Q: What is the target?

A: A SurA N-terminal domain-containing protein from Actinomycetota, possibly just one domain of it. The binder is a nanobody, and the site is a largely helical surface with neighbouring loops. All structures and outcomes here are computed rather than measured.

Q: I have both sequences, each numbered sequentially rather than by an antibody scheme.

Target: MSAVAVVGALAGCSAKPGVAATVNGQEISTQEVATTISDFEPLSGDIAASAVLNELVLEPIYLKVAEKYDVAVSVDDAKSAIASAFEGQTTIPDSAGTIAIARFELTANKISESTDASAIAEEIAAELKAASISVNPRFGTFDPETASVTSVVTSPTTPAWQFATATPTATATPTQ

Starting nanobody: EVQLVESGGGLVQAGGSLRLSCVASGISYFSPNMAWYRQPPGNERDWVATIRPLSTNYADSVKGRFTVSRDNAKNTLYLQMNSLEPEDTATYYCWDYFFSIWGQGTLVTVSS

In silico complex, binder last:
Amino acid sequence: MSAVAVVGALAGCSAKPGVAATVNGQEISTQEVATTISDFEPLSGDIAASAVLNELVLEPIYLKVAEKYDVAVSVDDAKSAIASAFEGQTTIPDSAGTIAIARFELTANKISESTDASAIAEEIAAELKAASISVNPRFGTFDPETASVTSVVTSPTTPAWQFATATPTATATPTQ
Amino acid sequence: EVQLVESGGGLVQAGGSLRLSCVASGISYFSPNMAWYRQPPGNERDWVATIRPLSTNYADSVKGRFTVSRDNAKNTLYLQMNSLEPEDTATYYCWDYFFSIWGQGTLVTVSS
Repeated sequence: MSAVAVVGALAGCSAKPGVAATVNGQEISTQEVATTISDFEPLSGDIAASAVLNELVLEPIYLKVAEKYDVAVSVDDAKSAIASAFEGQTTIPDSAGTIAIARFELTANKISESTDASAIAEEIAAELKAASISVNPRFGTFDPETASVTSVVTSPTTPAWQFATATPTATATPTQ
Repeated sequence: EVQLVESGGGLVQAGGSLRLSCVASGISYFSPNMAWYRQPPGNERDWVATIRPLSTNYADSVKGRFTVSRDNAKNTLYLQMNSLEPEDTATYYCWDYFFSIWGQGTLVTVSS
């Protein structure tokens, strides 16, 4: 039983069918990730599952703190931003994942512009440190030592130059 | 379609300054996680700087000389480059972490 208390941090590492990640017991489904990728395709083509999952994992953490400081973006405002971003497309997505992405990104921008940004950052860092996070390795990896308040999920196939804190080690082959 | 377009590159003498811009289009809000990279002639693409909502990070080679900033109302990311050296000669690219897209690049040439 004493090893079980330590294993509690490891329980978040299991890969359950249909689950892409868990955040403090809340599951993010593989279907939600797939739908979000498909929703954004008209704007930018295929986006990385790890990029989607990173923001879906961070969203509940950011929103919890942002609500405390009254800088959280509402679901309705996120939906309005999606409608504007997809203006000119034949379909305007309304999936939970796409709404969460827009809400996260808009809230993150409000946080960065707030006079309380430093206090909010400290609380997000504390919430992230206390969070129980697991990531299905098919979609990315979670390493608490490299996690930051803005980057918690990395792709196993993503070149190091995409993560901002490392000298690029993977060769992106330039083609003519 | 979301696109990134860099501008502001050109020829500048060593010790000079230049400000690059990266404008995002095809989206009504500006992504919070963006970066600058550069590709020196005949070399691999190197990380320069990243801006995130709560942090900004720089490669050691540019710390103290380069500053990244953003104007969310204009969907624009900036790179202010001061005290330029010939080693800063490169094509500069902006990068959007969420959409995983590059701009077309803007060439900076620093002459001695």

In the nanobody's CDR1, Ser28 hydrogen-bonds to the target's Ala81 backbone. In CDR3, Tyr97 grazes target Ala51, Phe163 and Ala164. S28I with Y97R: good idea or bad?

A: Predicted binding drops. Ile28 rests on target Ser84, Arg97 makes only glancing contacts, and the pose shifts. Losing both a hydroxyl and an aromatic ring may contribute.

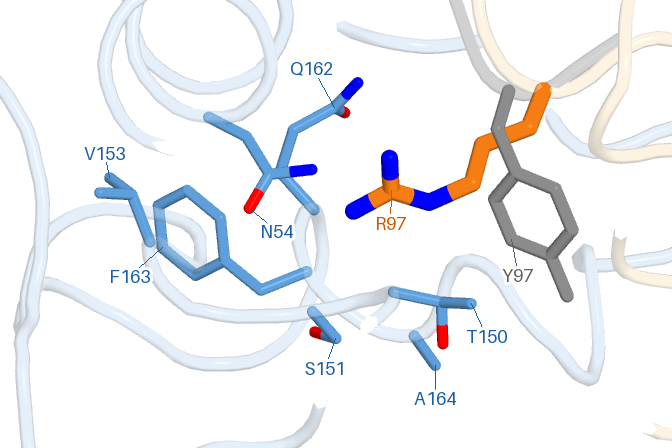
Y97R near target Asn54, Thr150 and Ser151, with the old side chain gray, the new one orange and target residues blue. Throughout, dashed lines are the polar contacts of just the one model drawn; only those that persist from model to model count as bonds in the text.

Q: CDR1's Pro32 sits against target Glu105 and Ala108, and its neighbour Asn33 brushes target Glu55. Is binding better after P32V and N33P?

A: It is predicted to be far worse, with no reliable pose. Moving a rigid proline along by one position may distort the loop.

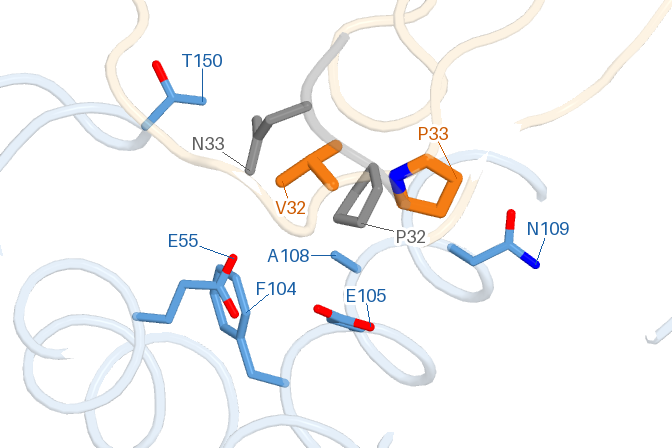
P32V and N33P near target Glu55, Glu105 and Ala108.

Q: CDR2's Leu54 lies against target Tyr62, Ala121 and Ile124. Would L54Y, together with S28N, make binding worse or better?

A: Worse, the predictions say. Asn28 hydrogen-bonds to target Ser84, while Tyr54 keeps Ala121 but trades its other partners for Val149 and Thr150. The pose shifts, perhaps because the ring is too bulky.

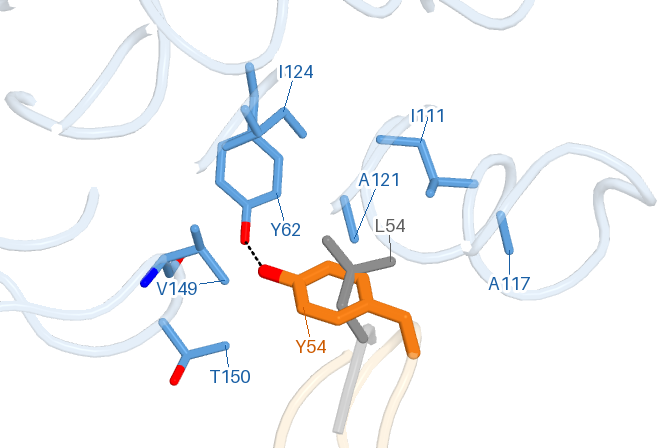
L54Y among target Tyr62, Ala121, Val149 and Thr150.

Q: CDR1's Ser31 only skims target Glu105, and Tyr97 has its light contacts. Is the S31T, Y97G variant predicted to bind more strongly?

A: No, much more weakly, and no convincing pose emerges. Glycine removes a ring and may loosen CDR3, though the threonine could also matter.

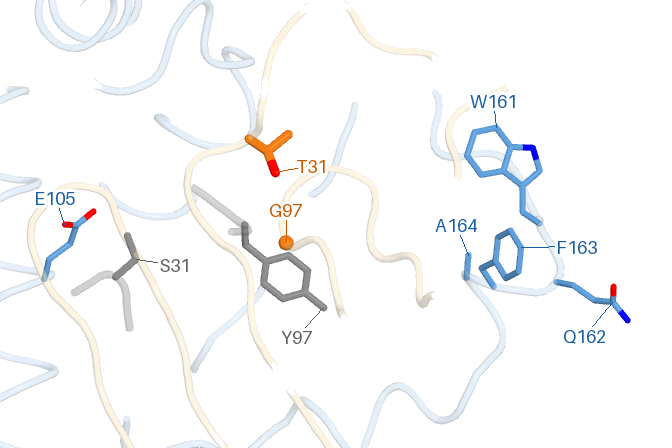
Y97G and S31T with target Glu105, Trp161 and Phe163.

Q: CDR1's Gly26 grazes target Ala85, and CDR2's Pro53 rests on target Ala108. Should I order G26R with P53M?

A: Predicted binding is about the same, though in a different pose. Arg26 finds no lasting partner, while Met53 meets target Phe40, Ile47, Val52, Glu55 and Ile101, where the nanobody's Phe98 sat. That patch seems to attract hydrophobic side chains. The starting design stays.

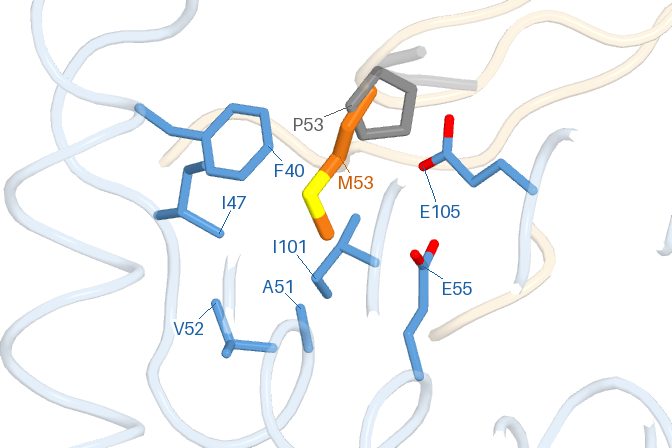
P53M by target Phe40, Ile47 and Val52, with the old binder overlaid on the new pose.

Q: Phe98, in CDR3, fills that patch, and CDR1's Tyr29 lies along target Ala81, Glu105 and Leu106. Will Y29L with F98Y bind worse?

A: Yes, far worse in the predictions, with no dependable pose. A hydroxyl may be unwelcome in that mostly oily patch, and leucine may cover the helix less well.

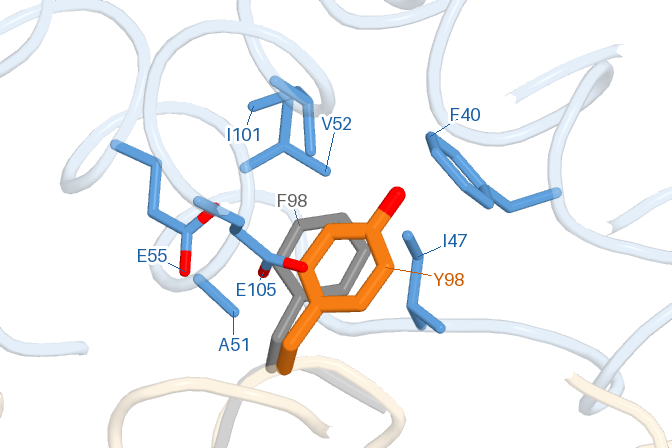
F98Y by target Phe40, Ile47 and Val52, with the variant overlaid on the earlier pose.

Q: Ser28 has its bond to target Ala81, and CDR2's Asn57 has no regular partner. Is S28K with N57S a good idea?

A: Predicted binding holds steady, so neither is kept. Lys28 leans on target Ser84, Ser57 brushes Thr175, and the pose shifts. The Ala81 bond seems dispensable.

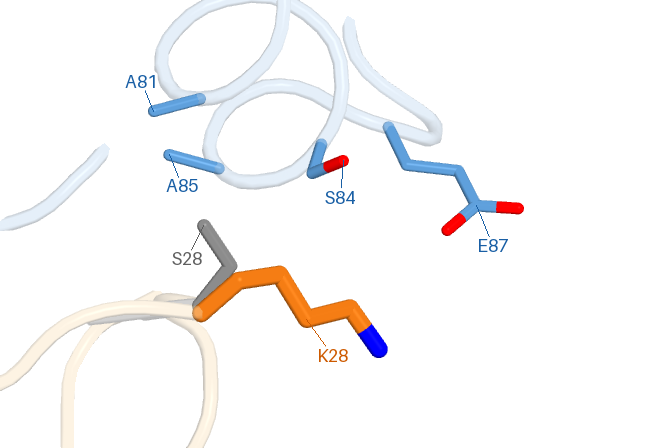
S28K near target Ala81, Ser84 and Glu87.

Q: CDR1's Phe30 makes a backbone hydrogen bond to target Asn109, and Leu54 has its hydrophobic contacts. Is binding better after F30P and L54T?

A: Far better, as modelled, making this the best design so far. Pro30 keeps the bond, and Thr54 sits on target Ala117 and Ala121. The nanobody's Phe98 gains target Glu105, and its Phe99 gains Ile47. Smaller side chains may let it settle more snugly.

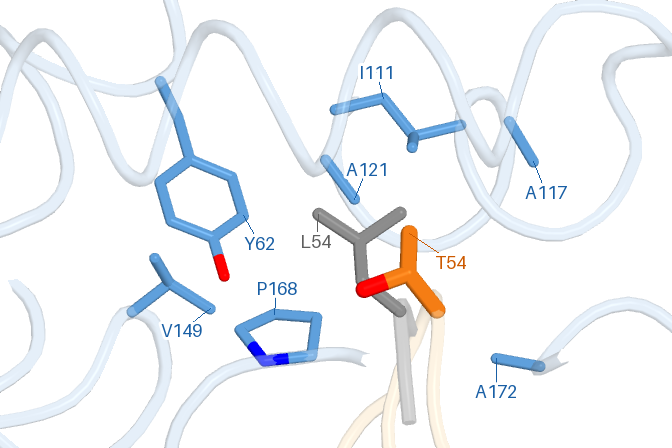
L54T among target Tyr62, Ala117 and Ala121.

Q: In that design, Gly26 skims target Leu43 and Ala85, and Pro32 still meets Glu105 and Ala108. What would G26Y with P32R do?

A: Predicted binding falls sharply, leaving no trustworthy pose. Arginine might seem suited to the glutamate, but the loop may need proline's shape.

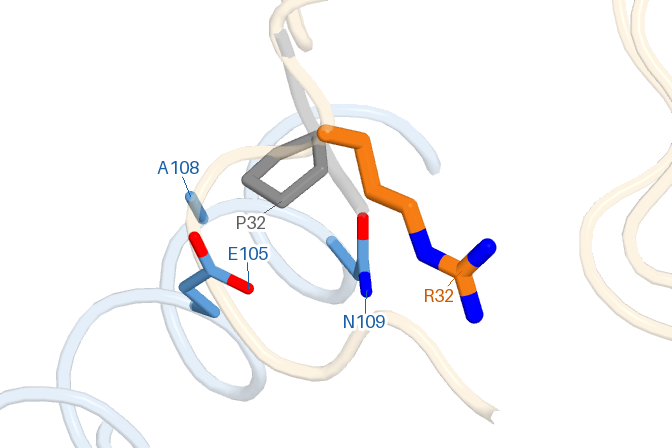
P32R by target Glu105, Ala108 and Asn109, with the variant overlaid on the earlier pose.

Q: CDR2's Ser55 makes no consistent contact. Does S55G with P32L, at that same proline, bind more strongly?

A: No, it is expected to bind far more weakly. Gly55 stays free and Leu32 adds target Asn109 to proline's partners, but the pose shifts and Pro30 loses its backbone bond. Loop geometry may matter more than added contact.

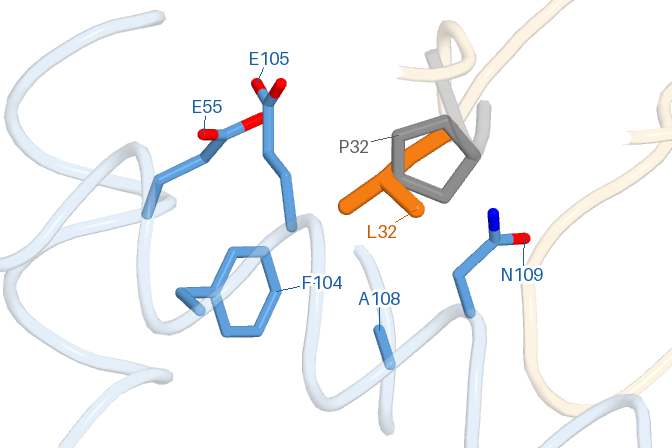
P32L against target Glu105, Ala108 and Asn109.

Q: Ser28 now touches target Ser84 as well as Ala81, and CDR3's Phe99 covers target Phe40, Ser44 and Ile47. Is S28E with F99S worth ordering?

A: Modelled binding drops steeply, and no pose is credible. Serine probably cannot replace the ring's hydrophobic cover, and the added charge may hurt too.

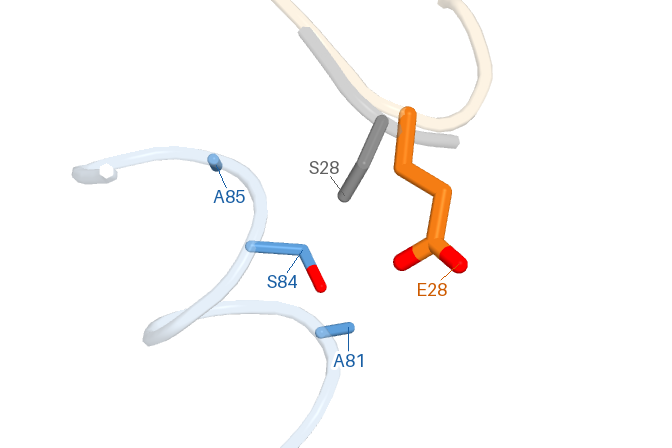
S28E near target Ala81, Ser84 and Ala85, with the variant overlaid on the earlier pose.

Q: Pro30 bonds to target Asn109, and the nanobody's Ile101 grazes target Ser44. Will P30L with I101L bind worse?

A: No, about equally by prediction, and neither is kept. Leu101 has no stable contact, and Leu30 preserves the bond, which suggests that the backbone does the work there.

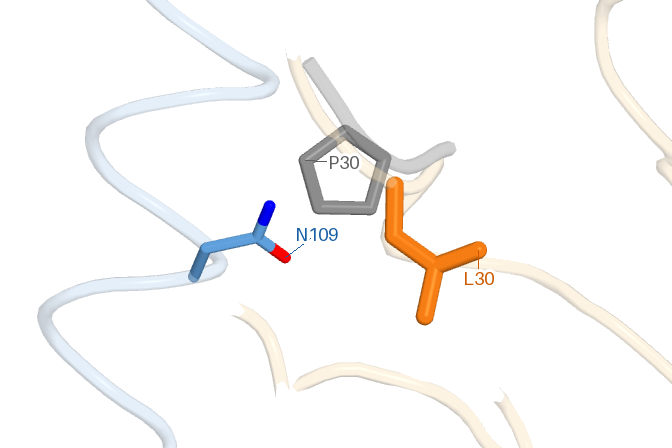
P30L beside target Asn109.

Q: Ser31 lightly touches target Glu105 and Asn109, and Asn57 remains unpartnered. S31K with N57S: good or bad?

A: Predicted affinity rises, and both are carried forward. Lys31 forms a salt bridge with target Glu105, and in the shifted pose the nanobody's Tyr29 hydrogen-bonds to it too. Ser57 holds no contact, so charge pairing is the likelier cause, though it is not isolated.

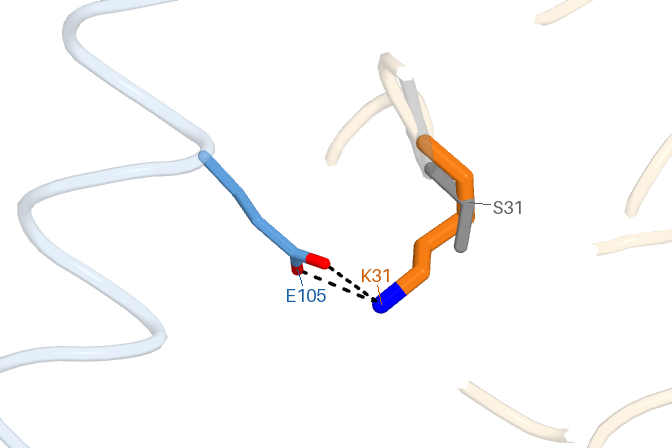
S31K beside target Glu105.

Q: Tyr29 has that bond and lies on target Leu106, while Thr54 rests on Ala121. Is binding better after Y29F and T54K?

A: It is computed to be much worse. In a different pose, Phe29 occupies the target's Phe40 patch and Lys54 has no firm partner. The missing hydroxyl or the long lysine may undo the earlier fit.

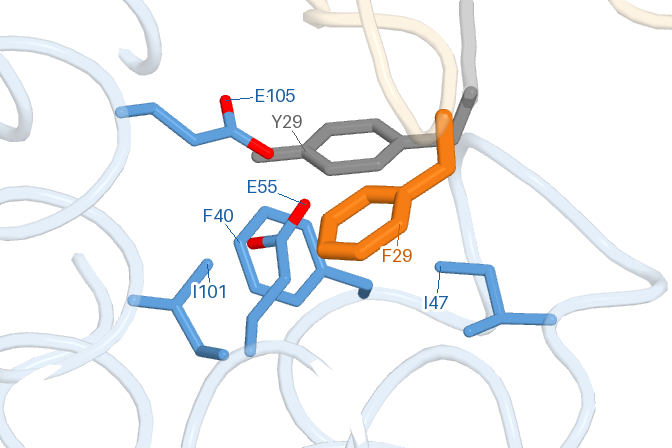
Y29F by target Phe40, Ile47 and Glu55, with the old binder overlaid on the new pose.

Q: Ser28 now just leans on target Ser84, and CDR2's Arg52 has no persistent contact. Would S28T with R52Q help or hurt?

A: It helps predicted binding, and both join the best design so far. Thr28 keeps Ser84 and hydrogen-bonds to the target's Ala85 backbone, while Gln52 bonds to Thr150. The pose shifts, and Tyr97 gains a bond to target Asn54. These neutral polar groups seem well placed for their partners.

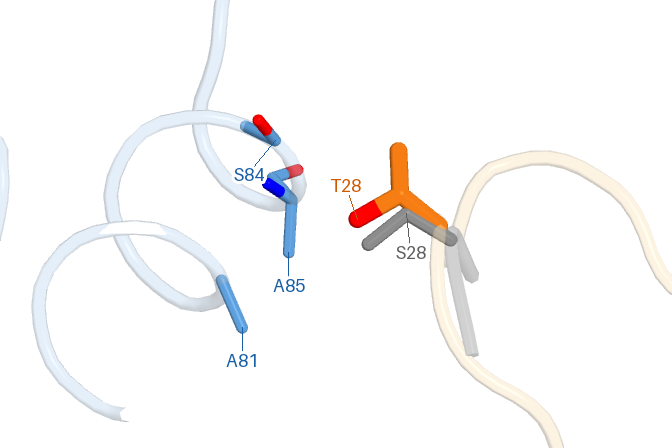
S28T near target Ala81, Ser84 and Ala85.

Q: Replacing those two hydrogen-bonding residues, is T28H with Q52K predicted to bind more strongly?

A: No, more weakly. His28 keeps only target Ser84, and Lys52 moves onto Trp161 and Phe163. Both hydrogen bonds disappear, which plausibly explains the decline.

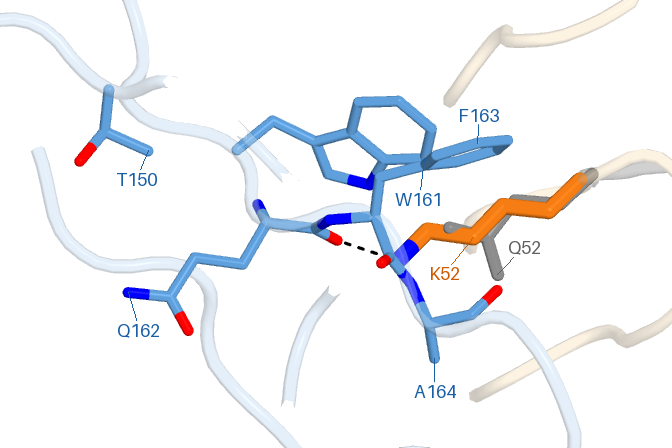
Q52K near target Thr150, Trp161 and Phe163.

Q: Tyr97 now bonds to target Asn54 and lies against Ala51, Trp161 and Phe163. Pro32 keeps Glu105 and Ala108. Should I order P32D with Y97F?

A: Predicted binding is far worse. Asp32 bonds to the target's Asn109 backbone, but Phe97 merely grazes Ala51, and Tyr29 and Pro30 lose their hydrogen bonds as the pose shifts. An acid near Glu105 and the missing hydroxyl are both plausible causes.

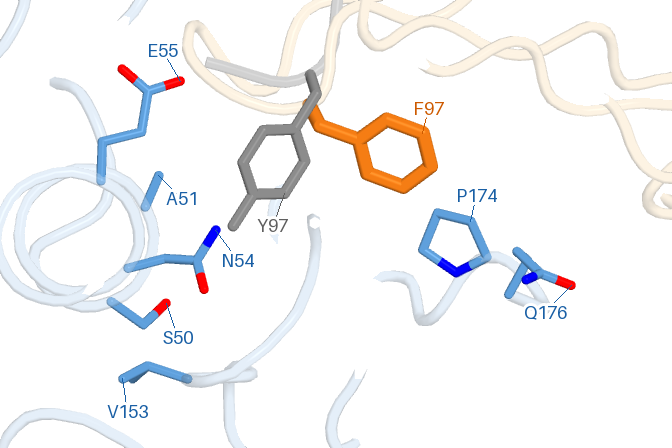
Y97F near target Ala51, Asn54 and Glu55.

Q: Which design is best overall?

A: The one with S28T, F30P, S31K, R52Q, L54T and N57S. It is predicted to bind far better than the start, with a confidently modelled interface.

Final nanobody: EVQLVESGGGLVQAGGSLRLSCVASGITYPKPNMAWYRQPPGNERDWVATIQPTSTSYADSVKGRFTVSRDNAKNTLYLQMNSLEPEDTATYYCWDYFFSIWGQGTLVTVSS

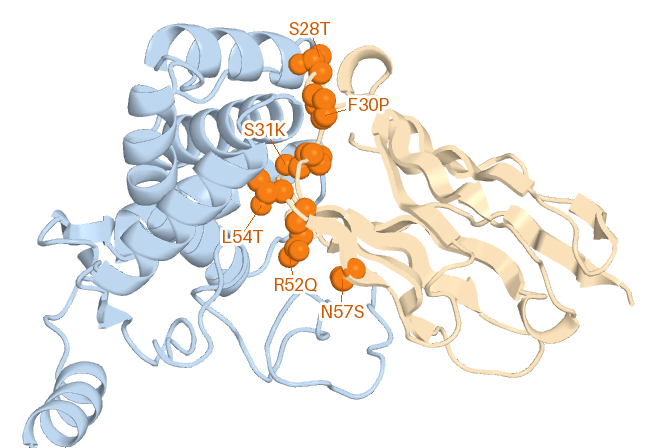
The final complex, with the target pale blue, the binder pale orange and side chains that differ from the start as orange spheres.

Q: What does this target want from a binder?

A: The predictions favor hydrophobic rings, Phe98 and Phe99, on the target patch around Phe40 and Ile47. Along the target's Glu105 helix they favor Tyr29's hydroxyl, Lys31's positive charge, a rigid Pro32 and a backbone bond from position 30 to Asn109. Tyr97 offers a ring to target Trp161 and Phe163 and a hydroxyl to Asn54. Neutral hydrogen-bonding residues suit positions 28 and 52, and a small threonine suits 54.

They disfavor replacing the nanobody's Tyr29, Pro32 or Tyr97, adding polarity at 98 or 99, and putting large residues at 54. Because mutations come in pairs, each single-position preference remains an inference.